# Nanobody recognition of a RelE/ParE family toxin

An isoleucine on a strand of the target offers a partner two things at once: a backbone available for hydrogen bonding and a hydrocarbon side chain to pack against. The target is a type II toxin-antitoxin system toxin of the RelE/ParE family from Gammaproteobacteria, and the binder is a nanobody. All structures and outcomes here come from computational prediction, and real binding may differ.

Target sequence: MGNQSTTIRITKTFDNTVDSAISHLALYTNEDDVIDRVIALINHFETHVLDNPYIYSRCIELTQLGVASVREFNYDGFRILYEVQKNRDDSLTIEVLLLLLQNQSIQNQLIEHCLLYK

Starting nanobody: QVQLQESGGGLVQPGGSLRLSCAASGLEDDDDNMGWFRQAPGKEREFVAMIFSRRGLTDYADSVKGRFTISRDNGKNTVYLQMDSLKPEDTAVYYCAAQDPYELQQRREEAYGSWGQGTQVTVSS

This is the structural model for those sequences.
């Protein structure tokens, strides 16, 4: 219950991956419907990760590449990759890194969107 | 120092329409996300709608989706809330709010750092 100050921060890379996901899916279905799905994804992610930032498993693909700090949220055929940062005052910051479609290679998406760790 | 000023509130009959405006100053161009919240007497302030600054994506509370439309004037730092098919339960003080574009807590009032003074909307039945 919530006296804990948890925030969710995104990056420009995340914005770019959102754009890419919308553009890709809009080739196959109505763009407004894709946008509705993405908004629902974001709201569902926010609700669940704020309640329990550590509830979701670490991303296996990144763990195998030596990055064990990244967790993965799966919803409606999307994957959100994020990290939880503990601030000096013990509050938490959730750093949202990438949006992927379920079948996308993480390696290809990192190459496409300029590989930036941290 | 973002400063926000709402206008366009008033008295309207059920089924009527109003258009609220929010003039923003002190924004770094169109950098912030903008949203509308409302507070009815005796109730907590609730999310109504928001528009992302960078993509123009919009989010709506279920209670207003299909009836309300948020939009932004790219050249004027002005955000609008078009309210159609108004119902008595839409009666509230409506607040404009601004949020850092790198926040991802679009529906939580705690994530909005700047607020207007509010404009009254009354739907009489």
């Amino acid at each position: 219950m919530g006296n804990q100050s948890t925030t969710i921060r995104i990056t420009k890379t995340f914005d770019n991956t959102v754009d890419s996901a919308i553009s890709h899916l809009a080739l196959y279905t109505n763009e407004d419907d894709v946008i509705d799905r993405v908004i629902a994804l974001i709201n569902h992610f926010e609700t669940h990760v704020l309640d329990n930032p550590y509830i979701y498993s670490r991303c296996i693909e990144l763990t195998q590449l030596g990055v064990a700090s990244v967790r993965e949220f799966n919803y409606d055929g999307f994957r959100i990759l994020y990290e939880v940062q503990k601030n000096r005052d013990d509050s938490l910051t959730i750093e949202v890194l990438l949006l992927l479609l379920q079948n996308q290679s993480i390696q290809n998406q990192l190459i496409e969107h300029c590989l930036l760790y941290k | 120092q973002v400063q926000l000023q709402e206008s366009g509130g008033g008295l309207v009959q059920p089924g009527g329409s109003l258009r609220l405006s929010c003039a923003a100053s002190g924004l770094e161009d169109d950098d912030d996300n903008m949203g509308w919240f409302r507070q009815a007497p005796g109730k907590e302030r609730e999310f109504v709608a928001m528009i992302f600054s960078r993509r123009g994506l919009t989010d709506y509370a279920d209670s207003v989706k299909g009836r309300f439309t948020i939009s932004r004037d790219n050249g004027k730092n002005t955000v609008y809330l078009q309210m159609d098919s108004l119902k008595p339960e839409d009666t509230a003080v409506y607040y404009c709010a601004a949020q850092d574009p790198y926040e991802l807590q679009q529906r939580r009032e705690e994530a909005y750092g700047s607020w207007g003074q509010g404009t009254q909307v009354t739907v009489s039945s």

Numbering is sequential along each chain, with no antibody scheme applied. The binder's CDR3 loop pairs with the backbone of that isoleucine, Ile8, while CDR2 lies against the target's helices. Each variant is built on the reference, the best design so far, and compared with it.

## 1. F52N and R107K

The binder's Phe52, in CDR2, grazes target Ile39, and its Arg107, in CDR3, packs against target Asn43. Should F52N and R107K be adopted, the target is predicted to be held much more weakly.

No reliable pose emerges. Lysine keeps the positive charge but lacks arginine's flat guanidinium group, and asparagine replaces a ring with a small amide. Either could be responsible, and neither is kept.

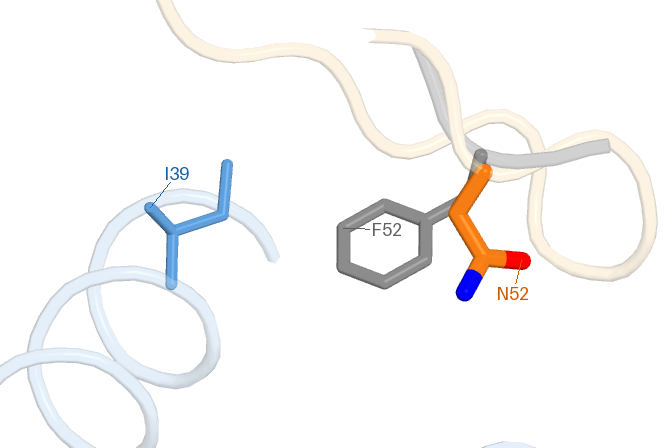
F52N beside target Ile39, with the old side chain in gray, the new one in orange and target residues in blue. Each close-up shows one of several predicted models, with close polar atoms joined by dashes; the text goes by what most predictions agree on, which may be fewer bonds.

## 2. R107M

R107M replaces the binder arginine resting on target Asn43 with a flexible, uncharged side chain. The predicted interaction suffers, and the reference stands.

Met107 only brushes Asn43. Arginine's length and polar tip probably suit this helical amide better than a thioether does.

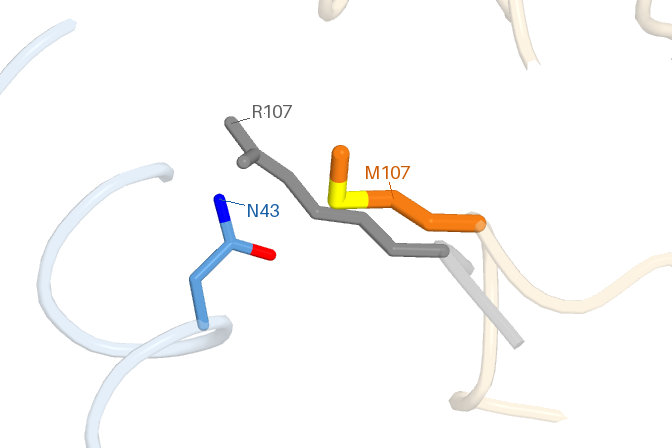
R107M beside target Asn43.

## 3. R55G and P101M

In CDR2, Arg55 packs against target Asp19 and forms a salt bridge with it, while Pro101 in CDR3 lightly touches target Ile10. Together, R55G and P101M are computed to be strongly destabilizing for binding.

The complex has no dependable pose, and the pair is dropped. Glycine cannot make the salt bridge, and removing proline may loosen CDR3, but the two effects cannot be separated.

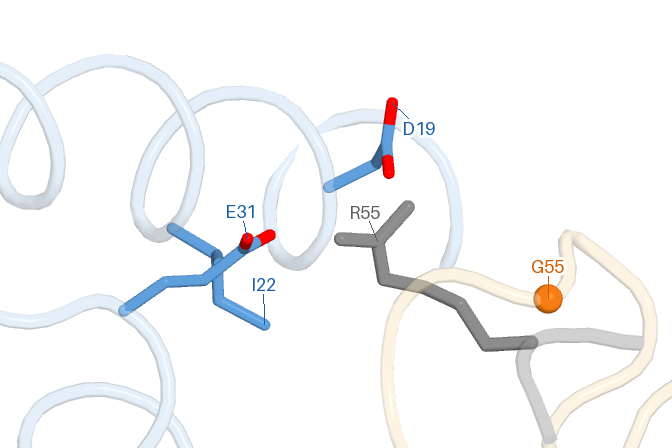
R55G with target Asp19, Ile22 and Glu31.

## 4. R54S and L57H

The binder's Arg54 forms a salt bridge with target Asp15, close to the like charge of target Lys12. Its CDR2 neighbor Leu57 packs on target Ile35 and Ile39. It seems from the prediction that R54S and L57H are highly unfavorable to binding.

Their contacts cannot be read with confidence. Serine may be too short to cover the helix, or histidine too polar for the isoleucines. The reference is unchanged.

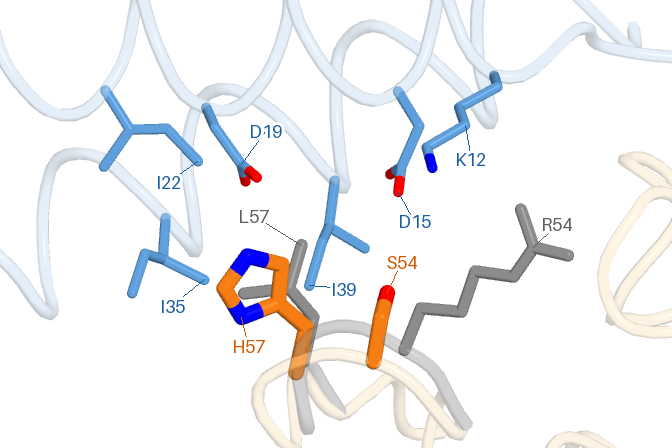
R54S and L57H with target Lys12, Asp15, Asp19, Ile22, Ile35 and Ile39.

## 5. F52Y

F52Y adds a hydroxyl to the binder ring that skims target Ile39. After this edit, the binder is expected to hold the target more loosely than the reference does.

Tyr52 gains a hydrogen bond to target Asp15, while the binder's Gln105 loses its packing on target Leu50. The new bond may not repay the cost of taking the hydroxyl out of water, or it may shift the binder. Phenylalanine stays.

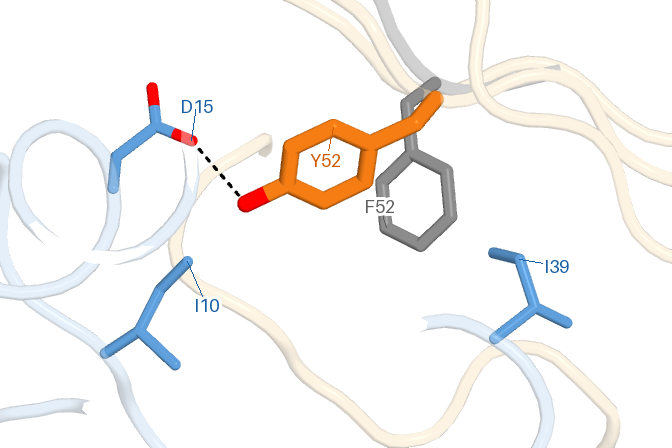
F52Y with target Ile10, Asp15 and Ile39.

## 6. L104I

Leu104 in CDR3 pairs backbone to backbone with target Ile8 and packs among target Ile8, Ile10, Ile42 and Phe45. Should L104I be adopted, a far weaker hold is predicted.

No convincing pose remains, so leucine is retained. The two side chains are isomers, which points to shape: isoleucine branches next to the backbone and probably cannot fill this hydrophobic pocket while preserving the strand pairing.

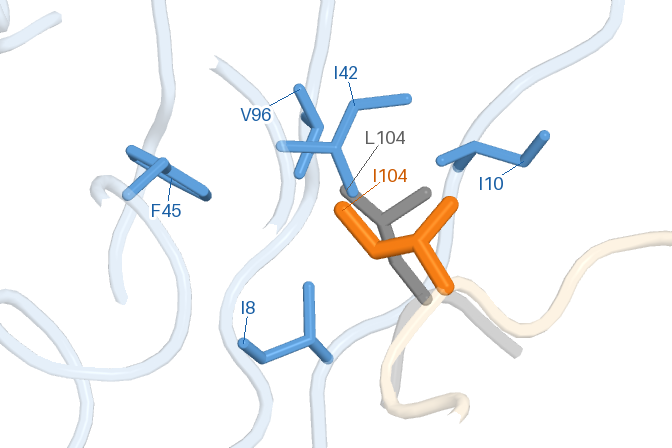
L104I with target Ile8, Ile10, Ile42, Phe45 and Val96.

## 7. L104V and R107L

L104V shortens the binder's pocket-filling leucine, and R107L replaces the arginine lying on target Asn43. The modelled interaction suffers severely.

The pose is again uncertain, and both edits are discarded. Valine shares isoleucine's early branching, and leucine, like methionine, lacks arginine's polar tip, so both may contribute.

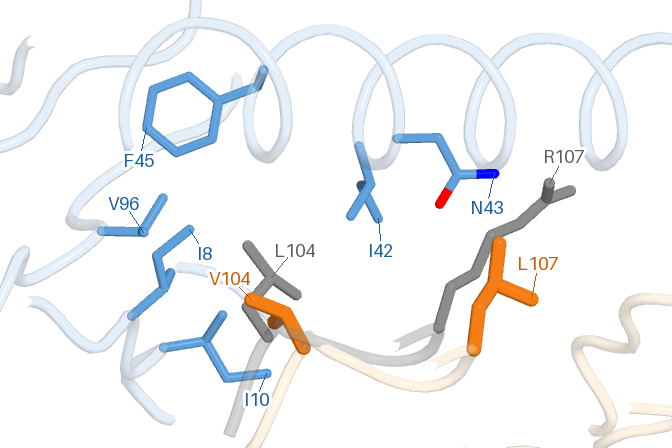
L104V and R107L with target Ile8, Ile10, Ile42, Asn43, Phe45 and Val96.

## 8. E103I

Glu103 in CDR3 forms a salt bridge with target Arg9. The computed verdict on E103I is that it stabilizes binding, and the variant becomes the reference.

Ile103 makes only glancing contact with target Ile8 and Arg9, too little to explain the gain. One possibility is that a β-branched residue favors the extended backbone needed for strand pairing. The lost salt bridge may also be dispensable, since the binder's Asp100 already engages Arg9.

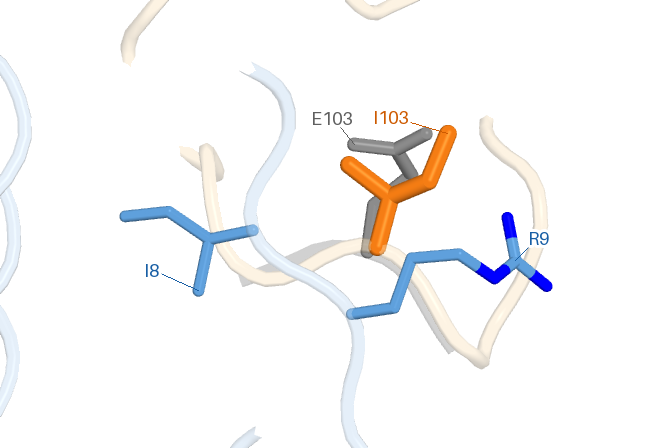
E103I with target Ile8 and Arg9.

## 9. R107E and R108M

The binder's Arg107 rests on target Asn43, and Arg108 bridges to target Glu46 while packing on Leu50. In the model, R107E with R108M appears very unfavorable to binding.

No trustworthy pose is found, and both arginines stay. The edits remove two positive charges and add a negative one near Glu46, plausibly turning attraction into repulsion.

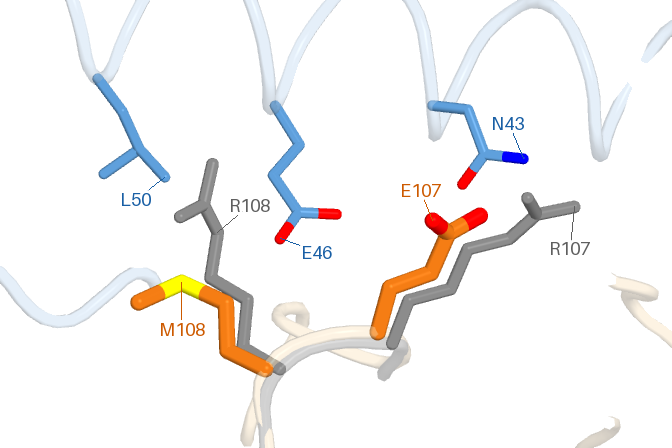
R107E and R108M with target Asn43, Glu46 and Leu50.

## 10. R54F and L57M

In the current reference, Arg54 pairs with target Asp15, and Leu57 packs on target Ile22, Ile35 and Ile39. After R54F and L57M, the binder is predicted to hold the target more tightly. Both edits are carried forward.

Phe54 lies across target Asp15, Val18 and Asp19, and Met57 covers Ile35 and Ile39. The binder's Phe52 now packs properly on Ile39, although its Arg55 loses packing on Asp19 and its framework Lys65 loses a salt bridge to target Asp36. Covering more of the helix surface may outweigh the exposed ion pairs, but this variant cannot apportion the credit.

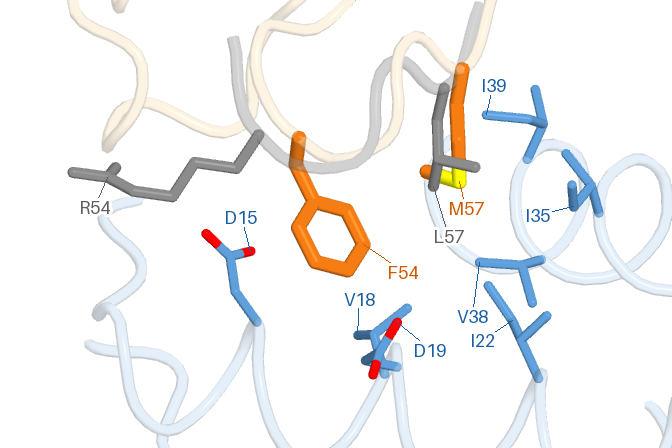
R54F and L57M with target Asp15, Val18, Asp19, Ile22, Ile35, Val38 and Ile39.

## 11. F52S and I103V

The binder's Phe52 packs on target Ile39, and its Ile103 grazes target Ile8 and Arg9. Should F52S and I103V be adopted, the target is expected to be held far more weakly, so neither is kept.

Ser52 finds no lasting contact, whereas Val103 touches much what isoleucine does. The binder's Gln106 loses a hydrogen bond to target Asn43, and its Leu104 gains packing on target Phe45. The missing ring is the likelier cause, though it is not isolated here.

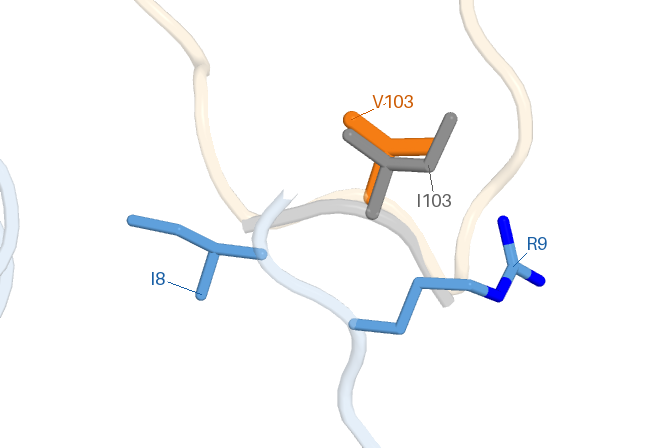
I103V with target Ile8 and Arg9.

## 12. L104S

L104S puts a small polar side chain where the binder's leucine packs among target Ile8, Ile10 and Ile42. The predicted interaction suffers greatly, and the edit is set aside.

Ser104 keeps its backbone bond and packing with Ile8 and adds a hydrogen bond to target Glu46, but no longer reaches Ile10 or Ile42. The binder's Gln105 and Arg108 also lose their packing and salt bridge, respectively, with Glu46. A hydrogen bond seems a poor exchange for a filled pocket.

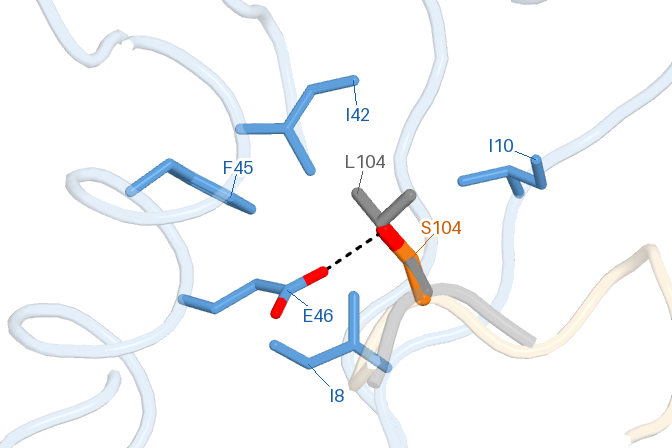
L104S with target Ile8, Ile10, Ile42, Phe45 and Glu46.

## 13. F52D

F52D replaces the binder ring on target Ile39 with a carboxylate. The computed effect on binding is strongly destabilizing, and the reference stands.

Asp52 makes no stable contact, and its CDR2 neighbors lose packing too: Phe54 on target Val18 and Asp19, and Arg55 on target Ile22. Since every replacement tried here accompanies a predicted loss, the plain nonpolar ring probably supports the surrounding loop as well as covering Ile39.

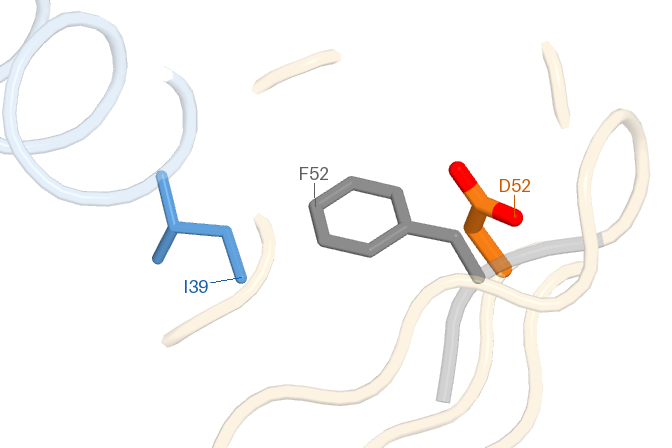
F52D beside target Ile39.

## 14. Q99L and A111K

Neither Gln99 nor Ala111, both in CDR3, makes steady contact with the target. It seems from the prediction that Q99L and A111K together favor binding, and this variant becomes the reference.

Leu99 still has no steady contact, but Lys111 forms hydrogen bonds with target Thr7 and the backbone of Thr6. The binder's Ile103 now packs on Thr7, and its Arg108 shifts its packing from target Leu50 to Glu46. Lysine's reach plausibly extends the interface along the strand, although an indirect contribution from Leu99 cannot be excluded.

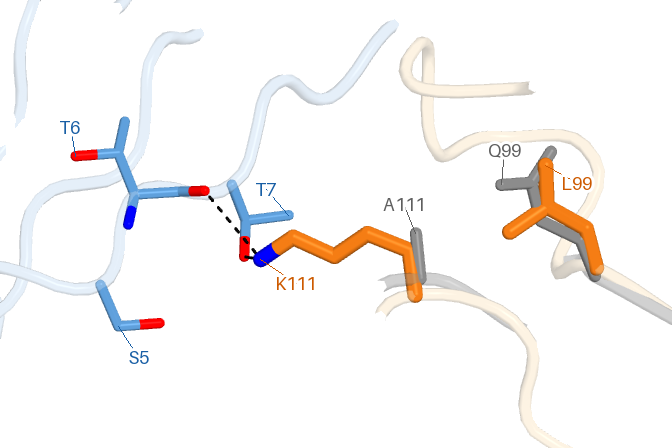
Q99L and A111K with target Ser5, Thr6 and Thr7.

## 15. M57L

M57L restores the original CDR2 residue where methionine packs on target Ile35 and Ile39. After this edit, the binder is expected to hold on about as tightly as the reference, which keeps Met57.

Leu57 covers the same two isoleucines, so either nonpolar side chain appears adequate. This suggests that the gain in variant 10 comes mainly from Phe54.

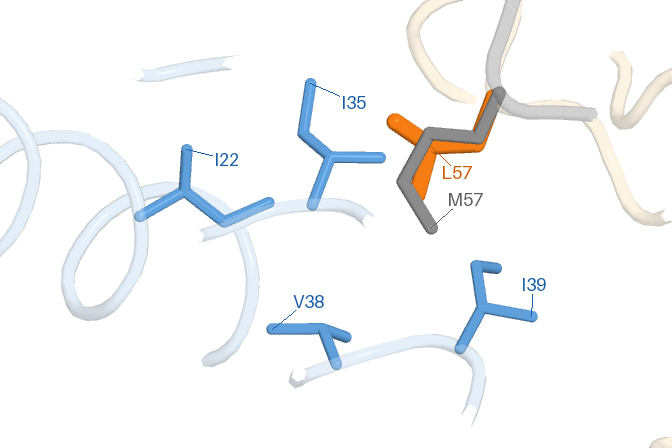
M57L with target Ile22, Ile35, Val38 and Ile39.

## 16. L104F and Q105N

The binder's Leu104 occupies the pocket of target Ile8, Ile10 and Ile42. Its Gln105 hydrogen-bonds to the backbone of target Thr6 and Ile8 and packs on Thr7, Ile8 and Glu46. Should L104F and Q105N be adopted, the predicted hold is much weaker, and neither is retained.

Phe104 keeps leucine's contacts and adds target Phe14, while Asn105 keeps the backbone bonds but falls short of Glu46. The binder's Lys111 gains a bond to the backbone of target Ser5. However, binder Asp100 loses its salt bridge to Arg9, and binder Arg108 loses both its bridge and its packing with Glu46. An oversized ring, a shortened amide or both may displace CDR3.

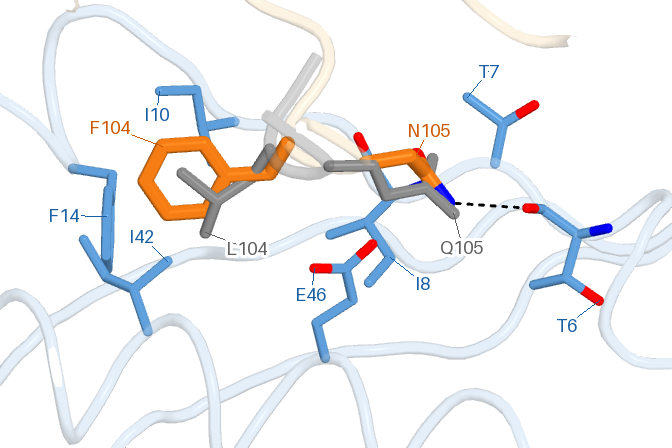
L104F and Q105N with target Thr6, Thr7, Ile8, Ile10, Phe14, Ile42 and Glu46.

## The resulting design

The best design is variant 14, which carries R54F, L57M, Q99L, E103I and A111K. It is predicted to bind far better than the starting nanobody, with a confidently modelled interface.

Final nanobody: QVQLQESGGGLVQPGGSLRLSCAASGLEDDDDNMGWFRQAPGKEREFVAMIFSFRGMTDYADSVKGRFTISRDNGKNTVYLQMDSLKPEDTAVYYCAALDPYILQQRREEKYGSWGQGTQVTVSS

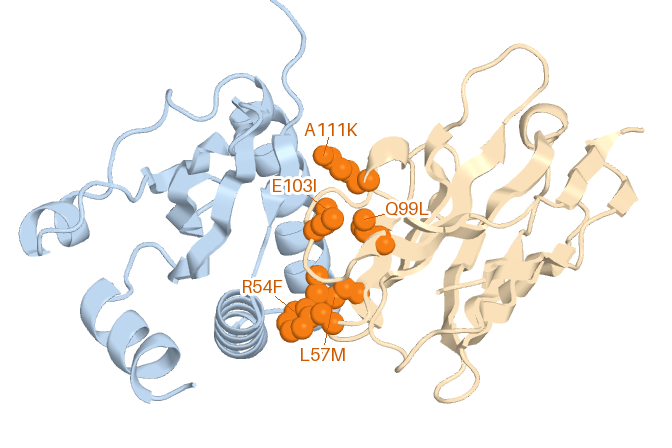
The final complex, with the target in pale blue, the binder in pale orange and side chains that differ from the start as orange spheres.

## What the target asks of a binder

The predictions favor a CDR3 that runs along the target's strand, with binder Tyr102 and Leu104 pairing with the backbones of target Ile10 and Ile8, and Gln105 bonding to the backbones of Thr6 and Ile8. Position 104 calls for leucine: every variant with a smaller, β-branched or aromatic residue there fares much worse. Isoleucine is preferred to glutamate at 103, and lysine at 111, introduced together with Leu99, adds bonds along the strand.

On the helices, the predictions favor nonpolar cover from CDR2: phenylalanine at 52 on target Ile39, phenylalanine at 54 over Val18 and its neighboring aspartates, and methionine or leucine at 57 on Ile35 and Ile39. Around these, they favor keeping binder Arg107 on target Asn43. Binder Arg55 bridges to target Asp19 and Glu31, Arg108 to Glu46 and Asp100 to Arg9, though none of these three is tested alone.

The changes to avoid, on these predictions, are polar replacements at 52, reshaping the side chain at 104 and stripping the arginines from CDR3. An added hydrogen bond is unlikely to compensate when it comes at the expense of hydrophobic fit.